The target is an SLH domain-containing protein from Bacteroidota.

Target sequence: MNKYGLIAIKSTQNFKENYSITEIYSRTAQVIFDSKSSQEKSCPKATYLGLCEEGLVKGIPEGKYTRSIDNKAYAVKAIKILKQTSQTLFSPKELWEQLELGNKSHNSQMDVVLALWENGLIVN

Starting binder: MLEIVYTEGGPQILRDSNDREARDIALDLLERMHNILVNHDPSDEQIERFGRSGERQLLKHVPGAKSASIKVTRTPAGGFRLDMVLRHRPRNQ

All structures here are computer models, and every effect on binding is predicted from them rather than measured.

## Mutant 1: R32K and K60P

Do R32K and K60P reduce the binder's affinity for the target?

Result: Yes, predicted affinity drops sharply. In the binder's first helix, Arg32 forms a salt bridge with target Glu118 and a hydrogen bond to the backbone of target Phe90. Lysine only rests against Glu118. In the second helix, proline removes Lys60's salt bridge to target Glu94 and may distort the backbone. Either mutation could be responsible.

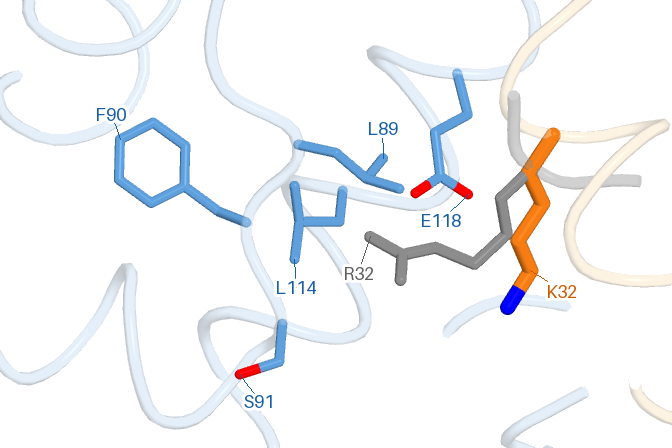
R32K beside target Phe90 and Glu118, with the old side chain in gray, the new one in orange and target residues in blue. In every panel, a dashed line is a polar contact in that particular model; some don't hold up in repeat predictions, and the text doesn't count them.

## Mutant 2: L29I and R32M

Is L29I with R32M a gain-of-affinity combination?

Result: No, it reduces predicted affinity. Methionine still lies against target Glu118, but lacks arginine's salt bridge and hydrogen bond. Nearby in the first helix, isoleucine only grazes target Leu89, which binder Leu29 packed against. Binder Ser53 gains a contact with target Thr88, apparently too little to compensate.

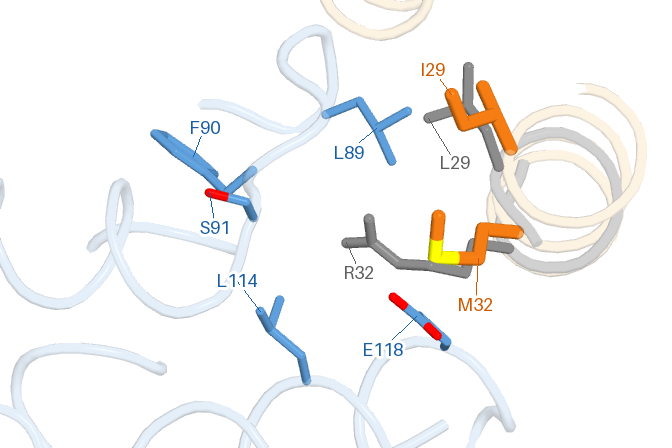
L29I and R32M near target Leu89, Phe90 and Glu118.

## Mutant 3: L29A and R32M

What is the verdict on L29A with R32M?

Result: Strongly detrimental in the prediction. The mutant cannot be placed reliably on the target, so its contacts are unknown. It differs from the previous mutant only at binder position 29, which suggests that a larger hydrophobic side chain is useful for reaching target Leu89.

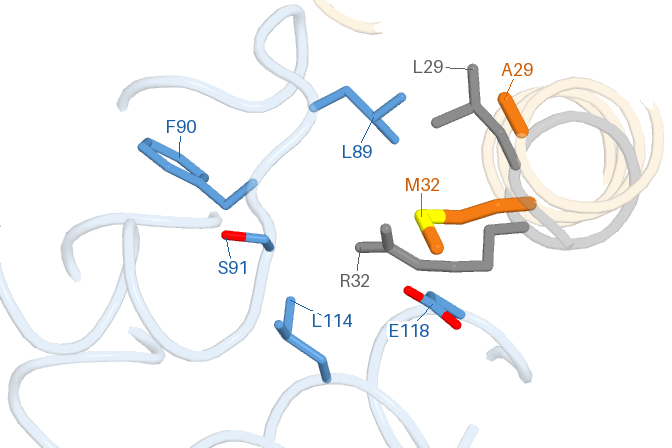
L29A and R32M, shown with target Leu89, Phe90 and Glu118.

## Mutant 4: I36N and R49Q

Does the mutant with I36N and R49Q retain, exceed or fall short of the parent's binding?

Result: It is predicted to exceed it, and becomes the new parent. Both positions keep their partners: first-helix Asn36 touches target Glu118, and second-helix Gln49 touches target Gln87. Elsewhere, hydrogen bonds appear from binder Asp28 to the backbone of target Met1 and from binder Asn35 to target Asn119, while binder Ser53 meets target Thr88. A polar amide may suit the charged Glu118 better than isoleucine does, though the two mutations are not separated here.

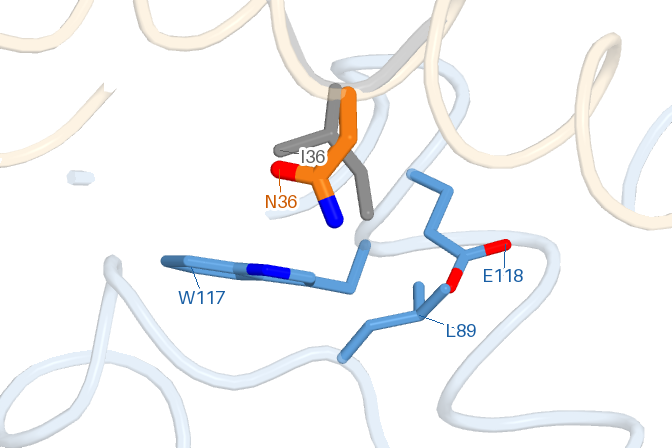
I36N alongside target Leu89, Trp117 and Glu118.

## Mutant 5: N39Y

Does N39Y weaken binding?

Result: Yes, computed affinity decreases. Asn39, late in the binder's first helix, hydrogen-bonds to the backbone of target Glu118 and sits against target Asn119 and Gly120. Tyrosine preserves the packing but loses the bond. The short amide probably reaches a backbone atom that tyrosine's more distant hydroxyl cannot.

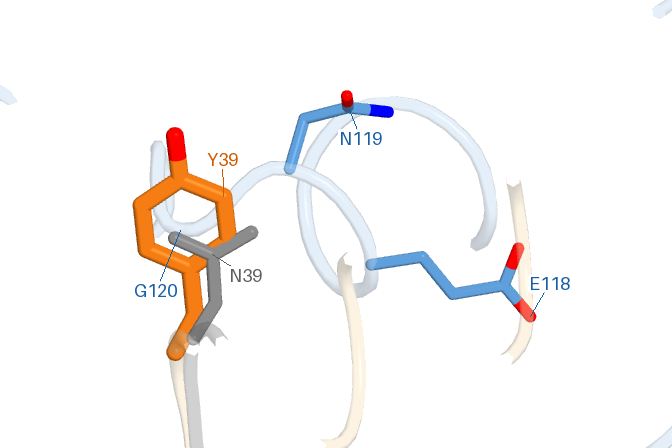
N39Y next to target Glu118, Asn119 and Gly120.

## Mutant 6: N35H and N36V

Do N35H and N36V bring a gain in affinity?

Result: No, they greatly reduce modelled affinity. In the first helix, histidine gives up Asn35's hydrogen bond to target Asn119 and leans on target Glu118 instead. Valine still touches Glu118 but offers it no polar group. A salt bridge from binder Arg56 to target Glu94 also disappears, so several polar losses may add up.

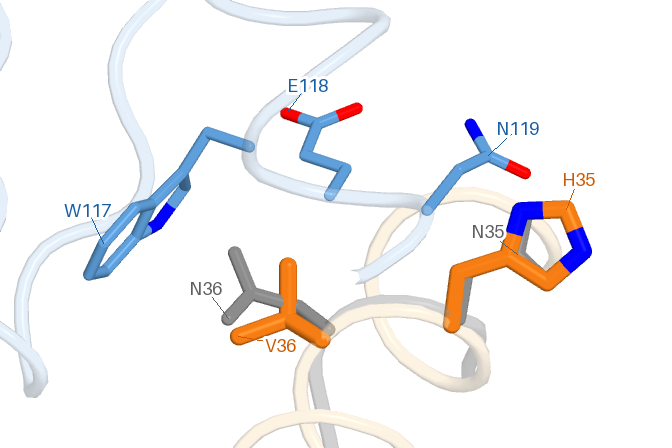
N35H and N36V with target Trp117, Glu118 and Asn119.

## Mutant 7: R32K and F50Y

What is the verdict on R32K with F50Y?

Result: Highly detrimental to predicted binding. No dependable bound arrangement emerges to explain why. In the parent, second-helix Phe50 lies against target Gln87, Thr88 and Leu89, where an added hydroxyl might fit poorly. R32K is also suspect, since lysine failed to reproduce arginine's polar contacts in the first mutant.

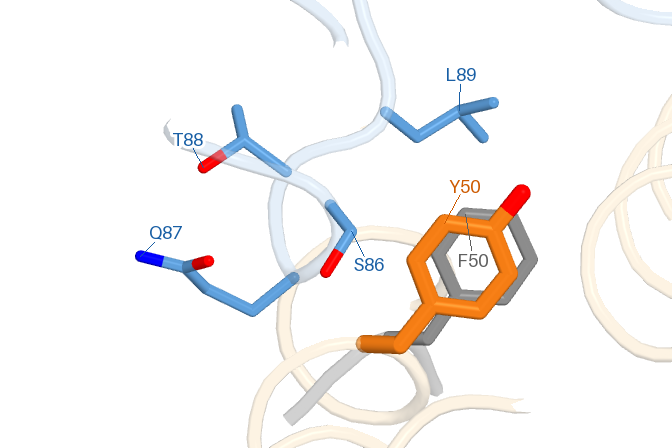
F50Y, shown with target Ser86, Gln87, Thr88 and Leu89.

## Mutant 8: N36I and R87E

With N36I and R87E, does binding match, exceed or fall short of the parent's?

Result: It is predicted to fall short. Isoleucine returns to binder position 36 and touches target Glu118, as asparagine did. Binder position 87, in the fourth strand, has no lasting target contact with either side chain. This fits a preference for asparagine at 36, although the charge reversal could act indirectly.

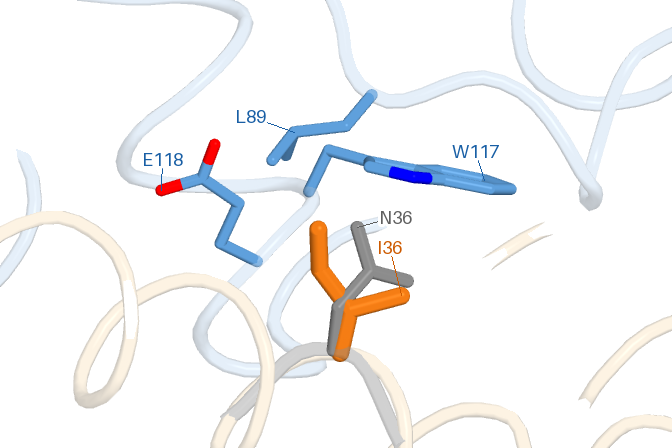
N36I near target Leu89, Trp117 and Glu118.

## Mutant 9: R32E

Does R32E reduce affinity for the target?

Result: Yes, predicted affinity falls steeply. The model finds no reliable placement, but this single mutation isolates the importance of binder position 32. Glutamate cannot donate arginine's hydrogen bond to the backbone of target Phe90, and it would probably repel target Glu118, the former salt-bridge partner.

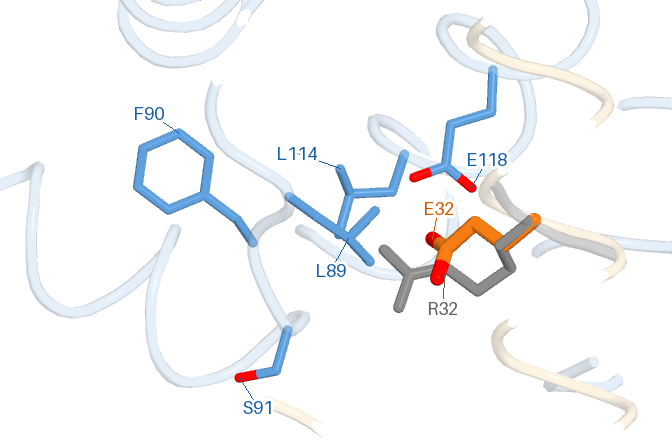
R32E overlaid on the parent's pose, with target Phe90 and Glu118.

## Mutant 10: F50L and K60V

Are F50L and K60V a gain-of-affinity pair?

Result: No, they lower computed affinity. In the second helix, leucine keeps Phe50's contacts with target Gln87 and Leu89 but misses Thr88, and valine cannot replace Lys60's salt bridge to target Glu94. Binder Gln46 also loses a hydrogen bond to target Ser86, and binder Ser53 leaves Thr88. These losses seem to outweigh a new contact between binder Arg32 and target Leu89.

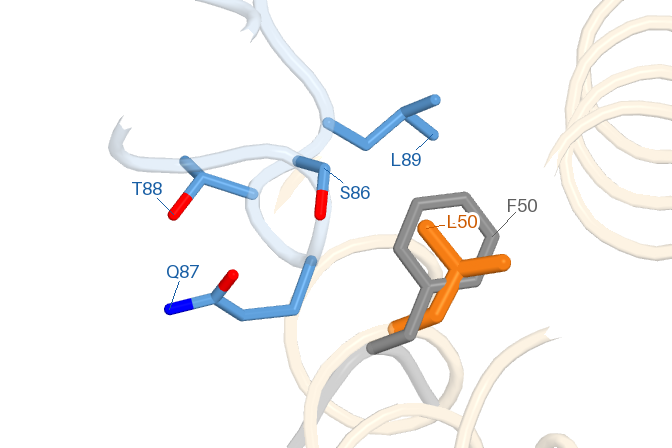
F50L beside target Gln87, Thr88 and Leu89.

## Mutant 11: F50H and Q57F

What is the verdict on F50H with Q57F?

Result: About neutral for predicted binding, so the parent stays. Binder His50 loses contact with target Thr88 but hydrogen-bonds to both the backbone and side chain of target Gln87. Further along the helix, phenylalanine rests on target Leu89 and Ser91, giving up Gln57's hydrogen bonds to target Glu94 and the Leu89 backbone.

Elsewhere, binder Asn36 and His61 gain hydrogen bonds to target Glu118 and Glu94 respectively, while binder Asn35 and Gln46 lose theirs. Gains and losses plausibly cancel.

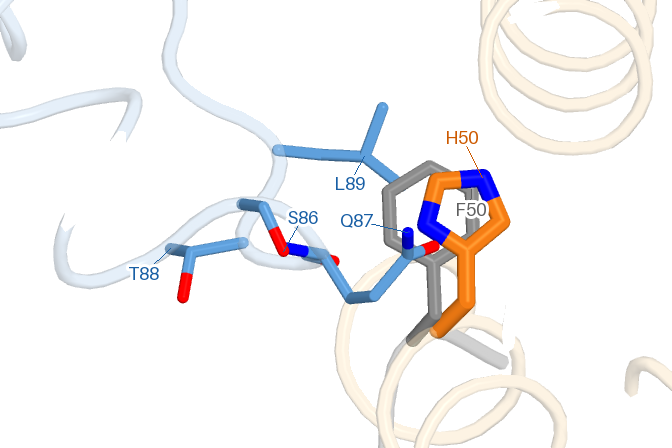
F50H with the target loop from Ser86 to Leu89.

## Mutant 12: Q57H

Does Q57H retain, exceed or fall short of the parent's binding?

Result: It falls far short in the prediction. Histidine stays against target Leu89 but loses glutamine's hydrogen bonds to that residue's backbone and to target Glu94. Binder Arg56 also loses its salt bridge to Glu94, and binder Ser53 its contact with target Thr88. Phenylalanine lacked the same hydrogen bonds, so its own packing or the accompanying F50H may have supplied compensation that is missing here.

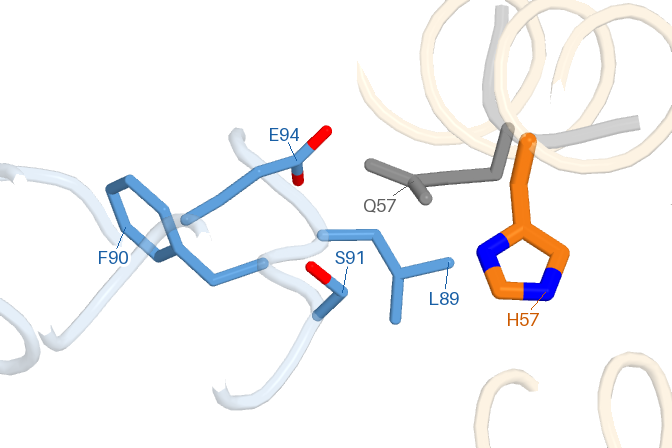
Q57H among target Leu89, Phe90, Ser91 and Glu94.

## Mutant 13: P42L

Does P42L lower the binder's affinity?

Result: No, predicted affinity increases, and this mutant becomes the parent. Pro42, in the loop between the binder's helices, has no persistent target contact, whereas leucine reaches target Ser86. Binder Gln46 loses its hydrogen bond to that serine, while binder Asn36 gains one to target Glu118. The benefit may come from the added packing, or from letting the loop settle without proline's rigid ring.

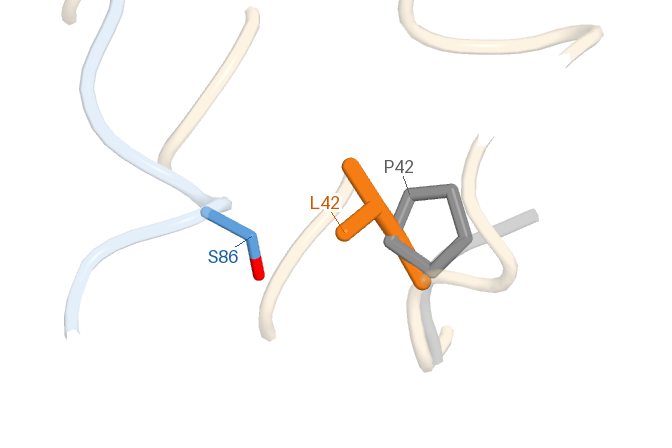
P42L next to target Ser86.

## Mutant 14: R56M

Is R56M a gain-of-affinity mutation?

Result: No, modelled affinity is essentially unchanged, and the mutation is not kept. Although second-helix Arg56 paired with target Glu94 in the previous parent, it has no stable target contact in this one. Neither does methionine, which probably explains why removing the charge matters little.

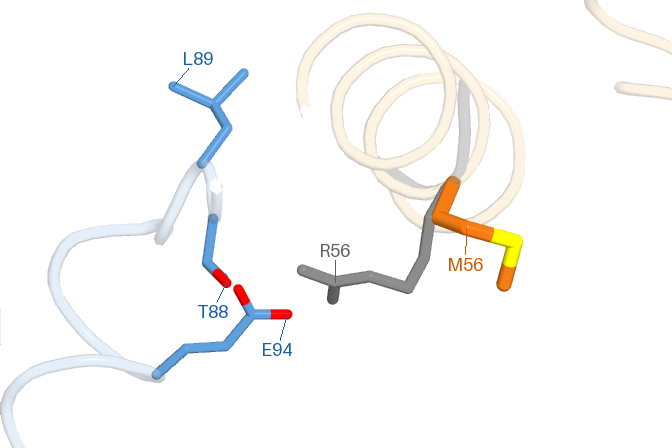
R56M, shown with target Thr88, Leu89 and Glu94.

## Mutant 15: D28W and H40W

What is the verdict on D28W with H40W?

Result: Severely detrimental to computed affinity. At binder position 28, tryptophan loses the hydrogen bond to the backbone of target Met1 and merely brushes that residue. In the binder's loop, Trp40 preserves His40's packing and backbone hydrogen bond with target Trp117. Binder Asn35 also loses its bond to target Asn119. The contacts cast more suspicion on D28W, but either bulky ring could disturb the fit.

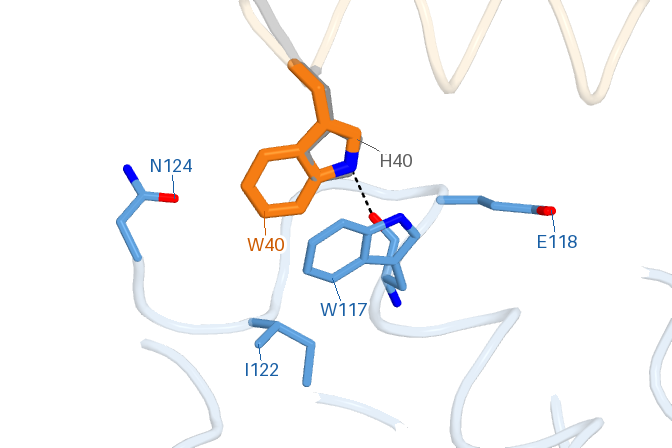
H40W near target Trp117, Glu118, Ile122 and Asn124.

## Mutant 16: H40M and R56Y

Does the mutant with H40M and R56Y match, exceed or fall short of the parent's binding?

Result: It is predicted to fall far short. Methionine touches target Ser86 and Trp117 but lacks histidine's hydrogen bond to the Trp117 backbone, while tyrosine only skims target Glu94. Binder Asn35 and Asn39 both lose contacts with target Asn119. Since position 56 tolerated methionine, H40M is the likelier cause, though tyrosine may contribute.

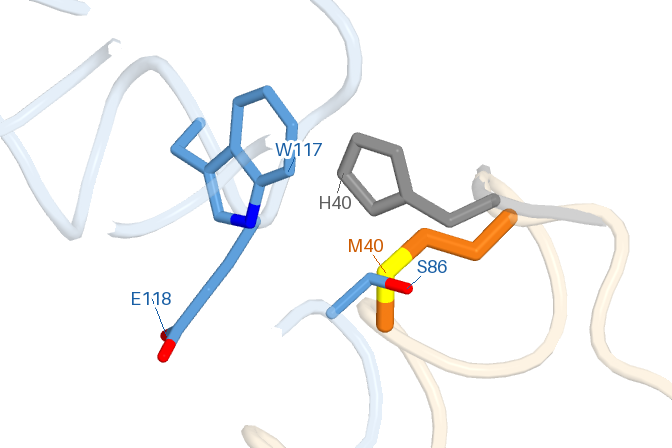
H40M beside target Ser86, Trp117 and Glu118.

## What this target wants from a binder

The best design is mutant 13, which carries I36N, P42L and R49Q and is predicted to bind far better than the start, with a confidently modelled interface.

Final binder: MLEIVYTEGGPQILRDSNDREARDIALDLLERMHNNLVNHDLSDEQIEQFGRSGERQLLKHVPGAKSASIKVTRTPAGGFRLDMVLRHRPRNQ

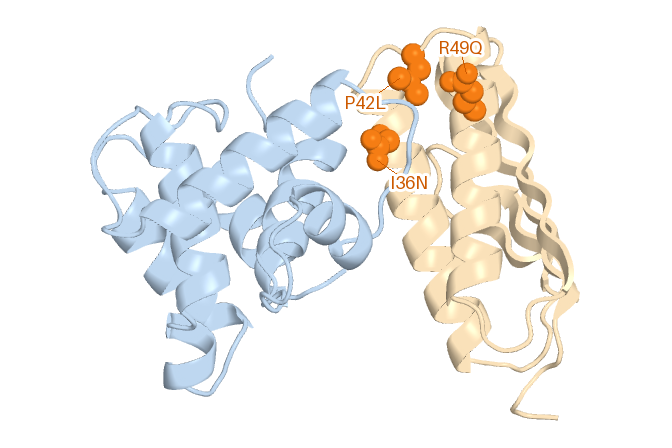
The final complex, with the target in pale blue, the binder in pale orange and the I36N, P42L and R49Q side chains as orange spheres.

The predictions favor a polar binder face along target Trp117 to Gly120. The clearest preferences are binder Arg32, which links target Glu118 to the Phe90 backbone, and binder Asn39, which bonds to the Glu118 backbone. Binder Asp28, Asn35, Asn36 and His40 add hydrogen bonds, though their support comes from paired mutations.

Along the target loop from Ser86 to Leu89, the models favor hydrophobic packing from binder Leu29, Leu42 and Phe50, alongside the unvaried Met33. Binder Gln49 meets target Gln87, while binder Gln57 and Lys60 offer target Glu94 a hydrogen bond and a positive charge.

The predictions argue against a negative charge at binder position 32, a very small side chain at 29, and rings that displace hydrogen-bonding amides at 39 or 57 without compensating contacts.